# Nanobody variants against a DUF1508 domain-containing protein

The target was a DUF1508 domain-containing protein from Pseudomonadaceae.

Target sequence: MSGWFELKKSSSGTWRVRLKTAEATLLDKGQFDDRAAAEASIALFRENCVHPERYVRRIDSSGKNYFKLRSANRDIITKSHLYDSEPTLDKAIETIMRVGTTQLIKEA

Starting nanobody, numbered sequentially along the chain: EVQLVESGGGLVQAGGSLGLSCSASGLTISDYFFGWYRQAPGKQREFVARIFPDGTAIYADTVKGRFTISRDNAKNTVYLQMNSLKPEDTAVYYCSSFSIRHRLYWGQGTLVTVSS

Co-folded model of the target and the binder:
Amino acid sequence: MSGWFELKKSSSGTWRVRLKTAEATLLDKGQFDDRAAAEASIALFRENCVHPERYVRRIDSSGKNYFKLRSANRDIITKSHLYDSEPTLDKAIETIMRVGTTQLIKEA
Amino acid sequence: EVQLVESGGGLVQAGGSLGLSCSASGLTISDYFFGWYRQAPGKQREFVARIFPDGTAIYADTVKGRFTISRDNAKNTVYLQMNSLKPEDTAVYYCSSFSIRHRLYWGQGTLVTVSS
């Protein structure tokens, strides 16, 4: 399974980051002021996504499953999509841990 | 009860090689994610390498091309081969096992010292 980050500049001039595989978008984080901020966000994600204890599993008010990814200092790096079940969240975390350190960056 | 025991640490000169082992009991290693992490004095624990249940591996950028994670399912043992060692590789190396739905397990660590 291969993964890559996608960088996209919007018409408003802000930048968006996605982590993708052929089957899914695993991270979708937007509205960085410039390319350097978006790339710094990717670097921070790469450093943290390999630490299983930095995924904090949560359930929202509608019963959907998600995670927050934390840094070593407990700062929130990102929040995941909402998932219908614990197994689907677990598979997303496994996929992120497999592909989230990819050095592949594609500009859309 | 799950136990992970690291071995193979020691003193080695820069440019040298060292092989670490992580023997597992209480689990079948092919069912789990296994990783090597390291911690130098005064620093945060950092990721080194992971091997997945399907046998694929990922590496930290700082060790890519020099270190190889592998496993022997028959011996229930995970390995880390470290080549082209540098003084900055000096650390206590920890083996860990993880299943998404099970708790994270750690070994007690093995010290690797790389002298210049």

All structures and binding changes described here were predicted by computation, and none was measured.

Variant 1. F98L replaced the binder's CDR3 Phe98, which rested against target Pro52 and Met97. As a result, much of the predicted affinity was lost, and the starting design remained the template. No reliable complex emerged. Leucine is hydrophobic but smaller, and probably could not bridge these two helical residues as the flat ring did.

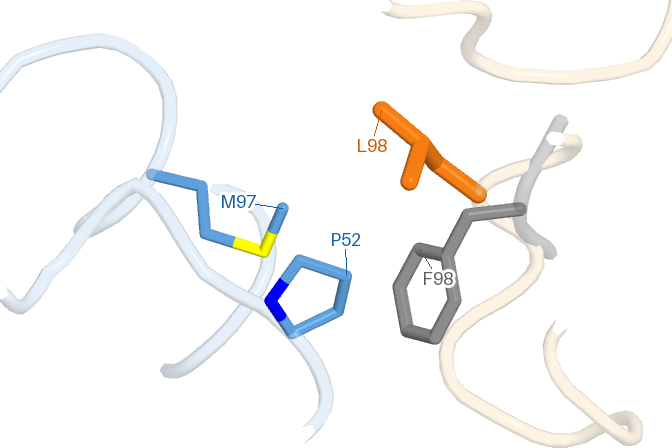
F98L beside target Pro52 and Met97, with the old side chain gray, the new one orange and target residues blue. In every panel, a dashed line is a polar contact in that particular model; a bond that most other predictions lack is treated as absent in the text.

Variant 2. T56D changed CDR2 Thr56, which hydrogen-bonded to target Arg98. Given this mutation, predicted binding rose, and the variant became the template. Asp56 formed a salt bridge with Arg98, joining the one from binder Asp54. A second negative charge beside the arginine probably helped in this setting.

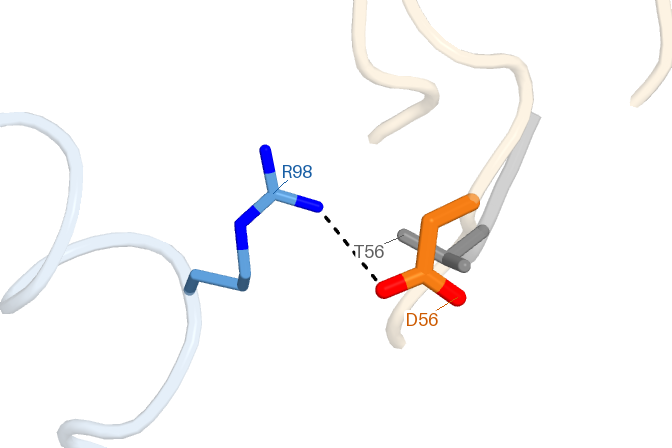
T56D beside target Arg98.

Variant 3. R50V, F52M and I100L were combined. In CDR2, Arg50 hydrogen-bonded to the backbone of target Val50, and Phe52 lay against target Arg98. In CDR3, Ile100 touched target Asp90 and made a backbone hydrogen bond to target Arg57. Under this variant, the modelled interaction was strongly disfavoured, and the template was kept. The binder could not be placed with confidence. Losing Arg50's hydrogen-bonding side chain or Phe52's ring could have mattered, but the mutations were not separated.

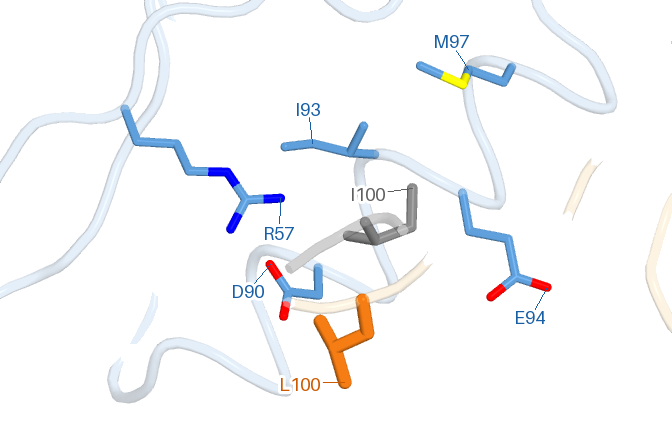
I100L, laid onto the earlier design's pose, with target Arg57, Asp90, Ile93, Glu94 and Met97.

Variant 4. R50W, D56N and L104K altered the residue bonded to target Val50's backbone, a salt-bridge partner of target Arg98, and a CDR3 leucine touching target Glu53. Set against the template, predicted affinity came out far behind, and none was retained. There was no dependable pose to inspect. Tryptophan may have crowded the Val50 loop and asparagine removed a charge, but no single cause could be assigned.

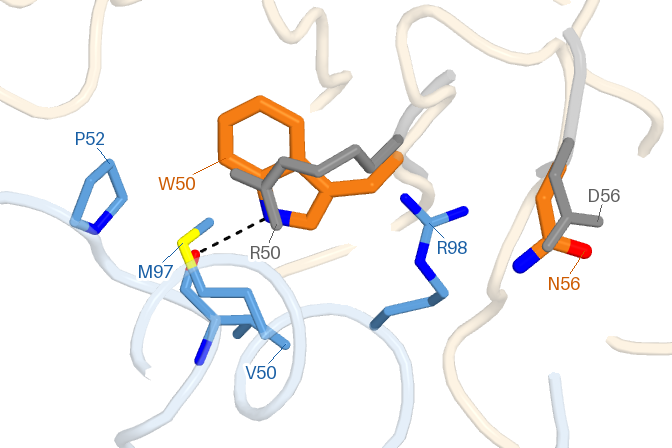
R50W and D56N with target Val50, Pro52, Met97 and Arg98.

Variant 5. D56W put tryptophan in place of the aspartate paired with target Arg98. The prediction marked it as probably a worse binder, and Asp56 stayed. Trp56 only grazed target Met1 and Arg98, while the binder's framework Asp61 lost contact with target Gln103. The bulky ring gained little packing and may have shifted the binder.

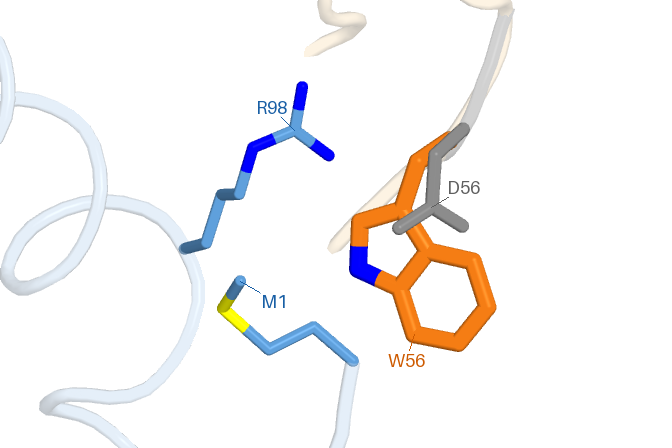
D56W with target Met1 and Arg98.

Variant 6. D54P, D56N and L104M replaced both CDR2 aspartates paired with target Arg98, along with the leucine against target Glu53. As a result, a large amount of predicted affinity was lost, so the template stood. No trustworthy binding pose was found. Removing both acids left Arg98 without its charged partners, and proline may have distorted CDR2, though neither explanation was tested alone.

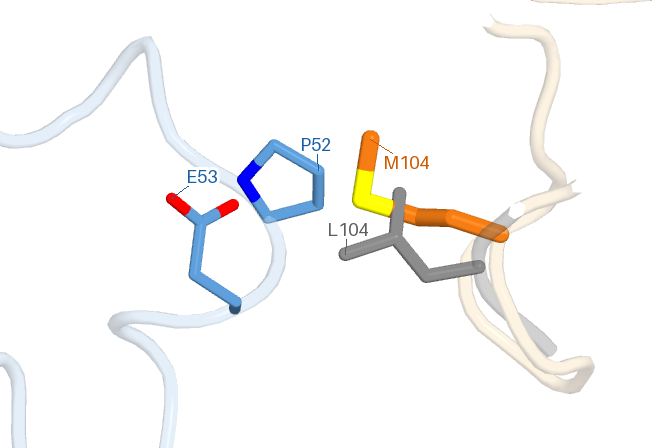
L104M with target Pro52 and Glu53.

Variant 7. I100M changed the CDR3 isoleucine that touched target Asp90 and hydrogen-bonded through its backbone to target Arg57. Predicted binding rose with this mutation, which was carried forward. Met100 lacked the hydrogen bond but lay along target Asp90, Ile93 and Glu94, and binder Ile58 gained contact with target Arg98. The longer, unbranched side chain probably followed the helix surface better.

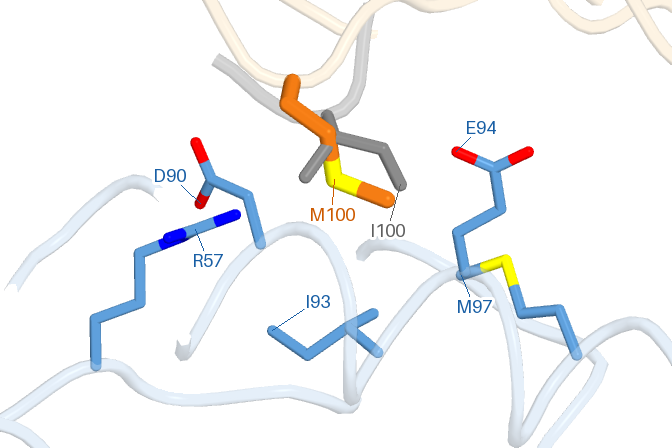
I100M with target Arg57, Asp90, Ile93, Glu94 and Met97.

Variant 8. F33Y, D56G and I58L were made together. CDR1 Phe33 rested on target Glu94, while CDR2 Asp56 and Ile58 met target Arg98 by charge and packing, respectively. The modelled interaction was essentially unaffected, and the template did not change. Tyr33 kept its packing and added a hydrogen bond to Glu94. Gly56 had no lasting contact, Leu58 only brushed the target, and binder Phe52 lost target Met97. Gains and losses may have cancelled, or each may have been small.

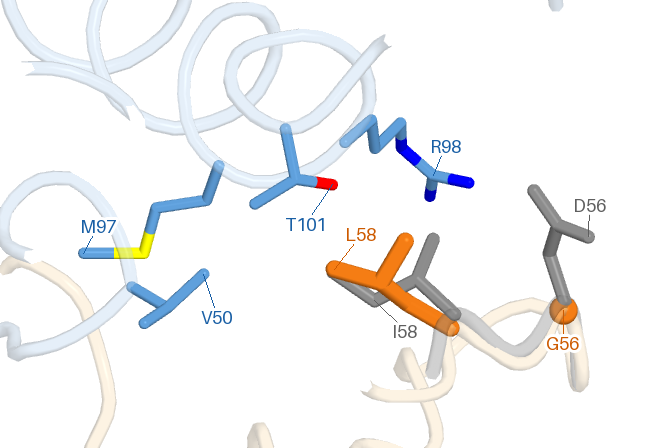
I58L and D56G with target Val50, Met97, Arg98 and Thr101.

Variant 9. D56A removed the same salt bridge to target Arg98, this time alone. Its predicted affinity came out about even with the template's, and Asp56 was kept. Ala56 scarcely reached Arg98. Despite the earlier gain from T56D, the charge appeared dispensable in this template, perhaps because binder Asp54 was still available. The tryptophan result therefore probably reflected bulk as well as lost charge.

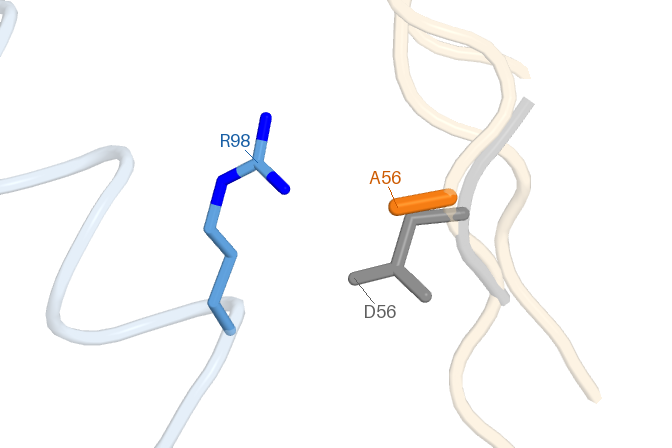
D56A beside target Arg98.

Variant 10. D54H, D56Y and I58A replaced three CDR2 residues around target Arg98: the two salt-bridging aspartates and the isoleucine touching it. The variant was predicted to be a much worse binder and was set aside. Its placement on the target was uncertain. As in variant 6, both acids were gone, which suggested that Arg98 needed at least one, although the added rings or the shortened residue 58 could also have contributed.

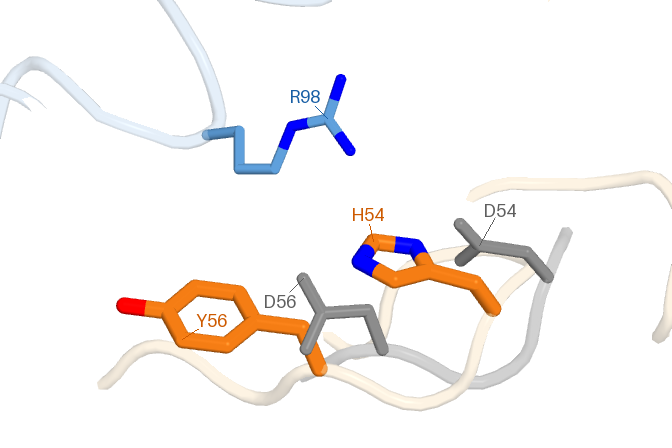
D56Y and D54H beside target Arg98.

Variant 11. F34T, I58N and S99R were combined. CDR1 Phe34 and CDR3 Ser99 had no stable target contacts, while Ile58 lay against target Arg98. As a result of the three mutations, substantial predicted affinity was gained, and all entered the template. Asn58 hydrogen-bonded to target Thr101 and the backbone of target Met97, whereas Thr34 and Arg99 made no lasting contact. Binder Arg101 gained packing on target Glu86 and a salt bridge to target Asp90, and binder Leu104 reached target Pro52. A better polar fit at 58 or an indirect repositioning of CDR3 could explain the gain, but no mutation could be credited alone.

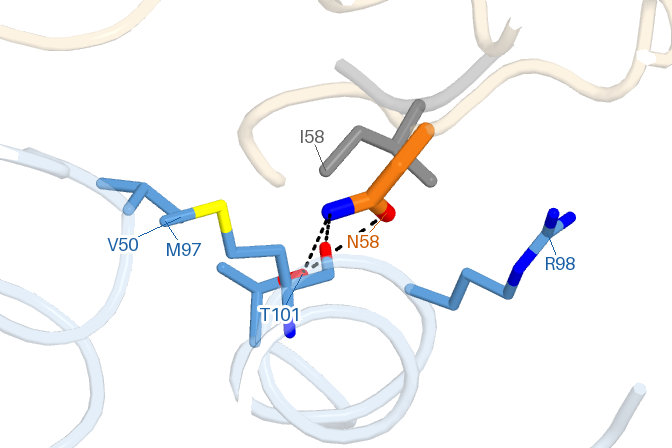
I58N with target Val50, Met97, Arg98 and Thr101.

Variant 12. F33I, Y59R and L104M changed the ring on target Glu94, a CDR2 tyrosine grazing target Thr101, and the leucine on target Pro52 and Glu53. Given these mutations, predicted binding dropped, and they were discarded. Ile33 had no stable contact, Arg59 remained marginal, and Met104 kept only Pro52. Binder Met100 gained target Met97, but this apparently did not offset the packing lost at 33 and 104.

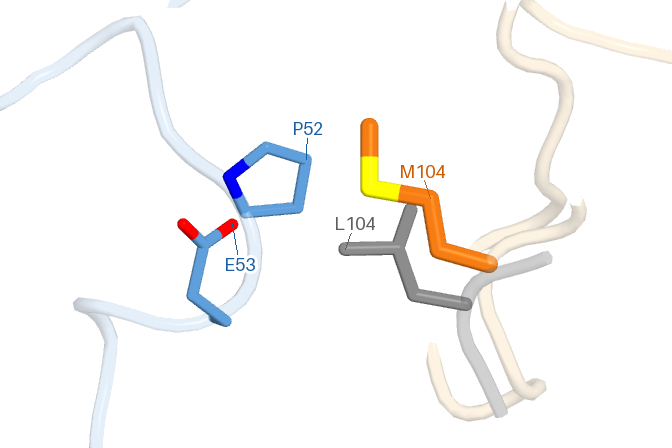
L104M beside target Pro52 and Glu53.

Variant 13. L104I swapped the leucine on target Pro52 and Glu53 for its isomer. The modelled interaction was about unchanged, and Leu104 stayed. Ile104 kept both contacts, and binder Asn58 picked up packing on target Arg98. Either branched hydrophobic shape seemed able to cover this patch.

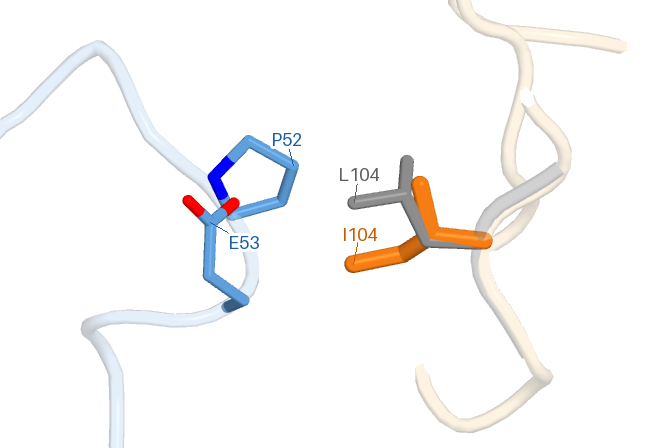
L104I with target Pro52 and Glu53.

Variant 14. M100A shortened the methionine lying along target Asp90, Ile93 and Glu94. Against the template, predicted affinity came out far behind, so Met100 was retained. Ala100 reached only Asp90. Binder Phe52 also lost target Glu94 and Met97, and binder Arg101 lost its packing on Asp90, although binder Asn58 gained a hydrogen bond to target Arg98's backbone. The long side chain probably both covered the helix and helped seat its neighbours.

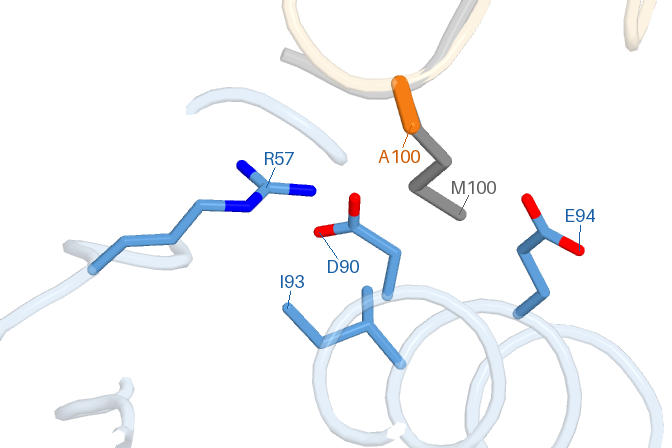
M100A with target Arg57, Asp90, Ile93 and Glu94.

Variant 15. R101L replaced the CDR3 arginine that formed salt bridges with target Glu86 and Asp90 and touched the like-charged target Arg57. It was predicted to be a worse binder, and Arg101 stayed. Leu101 contacted only Arg57. The two salt bridges were probably worth more than relief from the nearby positive charge.

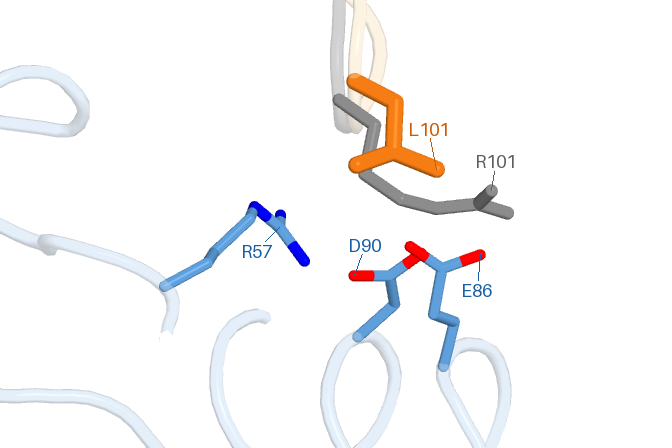
R101L with target Arg57, Glu86 and Asp90.

Variant 16. N58S shortened the asparagine bonded to target Thr101 and the backbone of target Met97. Predicted affinity was neither appreciably gained nor lost, and the template was unchanged. Ser58 made neither hydrogen bond and only skimmed target Met97 and Arg98. Those bonds thus seemed nonessential, and were unlikely to explain the gain in variant 11 by themselves.

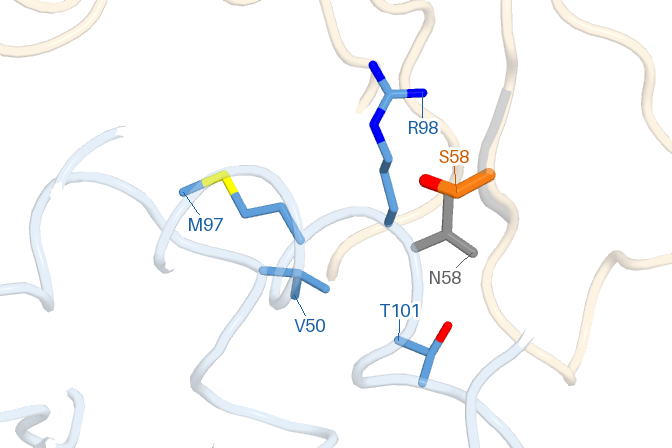
N58S with target Val50, Met97, Arg98 and Thr101.

Variant 17. F33D, F52D and N58T were made together. Phe33 rested on target Glu94, Phe52 covered target Glu94, Met97 and Arg98, and Asn58 bonded to target Met97 and Thr101. Predicted binding dropped sharply, and none was carried forward. No convincing complex was obtained. Exchanging two rings for acids near Glu94 plausibly cost packing and added repulsion, though the individual effects were unresolved.

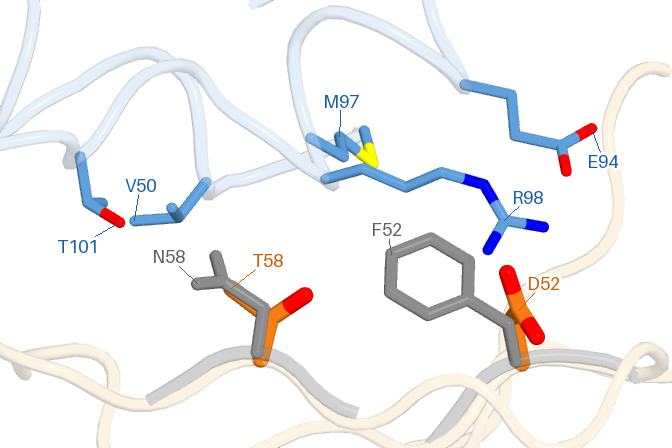
F52D and N58T, laid onto the earlier design's pose, with target Val50, Glu94, Met97, Arg98 and Thr101.

Variant 18. N58F put a ring in place of the asparagine bonded to target Met97 and Thr101. Under this variant, the modelled interaction was strongly disfavoured, and Asn58 remained. Phe58 lay against target Arg98 and made neither hydrogen bond. Since serine had lost the same bonds harmlessly, the ring's bulk was the likelier cause.

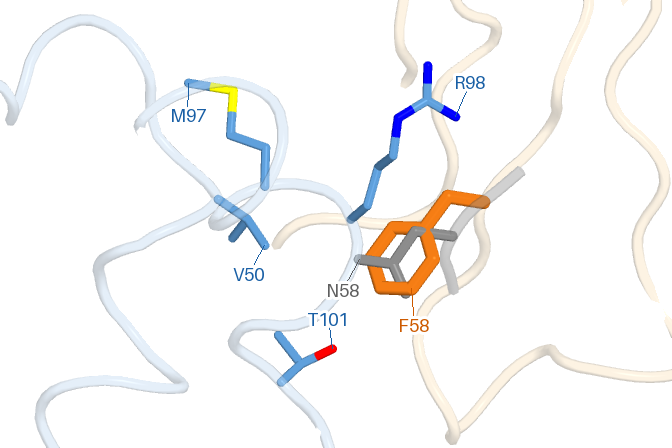
N58F with target Val50, Met97, Arg98 and Thr101.

The best design overall was variant 11, carrying F34T, T56D, I58N, S99R and I100M. It was predicted to bind far better than the starting nanobody, with a confidently modelled interface.

Final sequence: EVQLVESGGGLVQAGGSLGLSCSASGLTISDYFTGWYRQAPGKQREFVARIFPDGDANYADTVKGRFTISRDNAKNTVYLQMNSLKPEDTAVYYCSSFRMRHRLYWGQGTLVTVSS

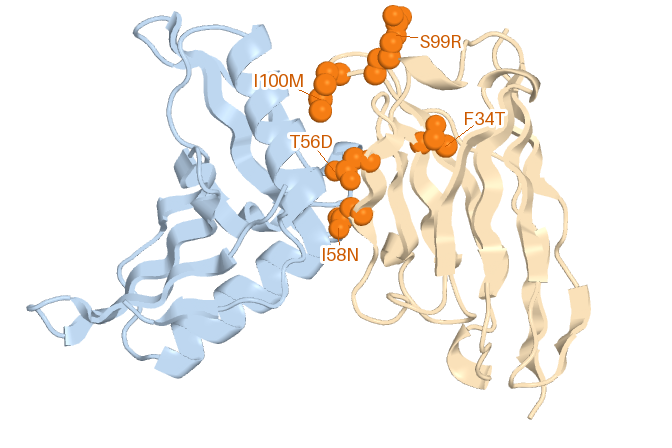
The whole final complex, with the target pale blue, the binder pale orange and side chains that differ from the start as orange spheres.

The predictions favoured a binder that covered the target's helices with nonpolar side chains and matched the charges at either end of that patch. Single mutations gave the clearest support for an aromatic ring at binder 98 against target Pro52 and Met97, a long methionine at 100 along target Asp90, Ile93 and Glu94, and arginine at 101 facing target Glu86 and Asp90. Leucine or isoleucine served at 104, and a small polar residue suited 58.

Evidence from combined mutations was less direct, but favoured rings at binder 33 and 52, Arg50 against the backbone of target Val50, and at least one acid at 54 or 56 for target Arg98. Binder Tyr37 and Phe47 also contacted the target's Val50 loop but were never varied. The changes to avoid, by these predictions, were shrinking 98 or 100, removing the charge at 101, placing bulky rings at 56 or 58, removing both CDR2 acids, and putting acids in place of the rings beside target Glu94.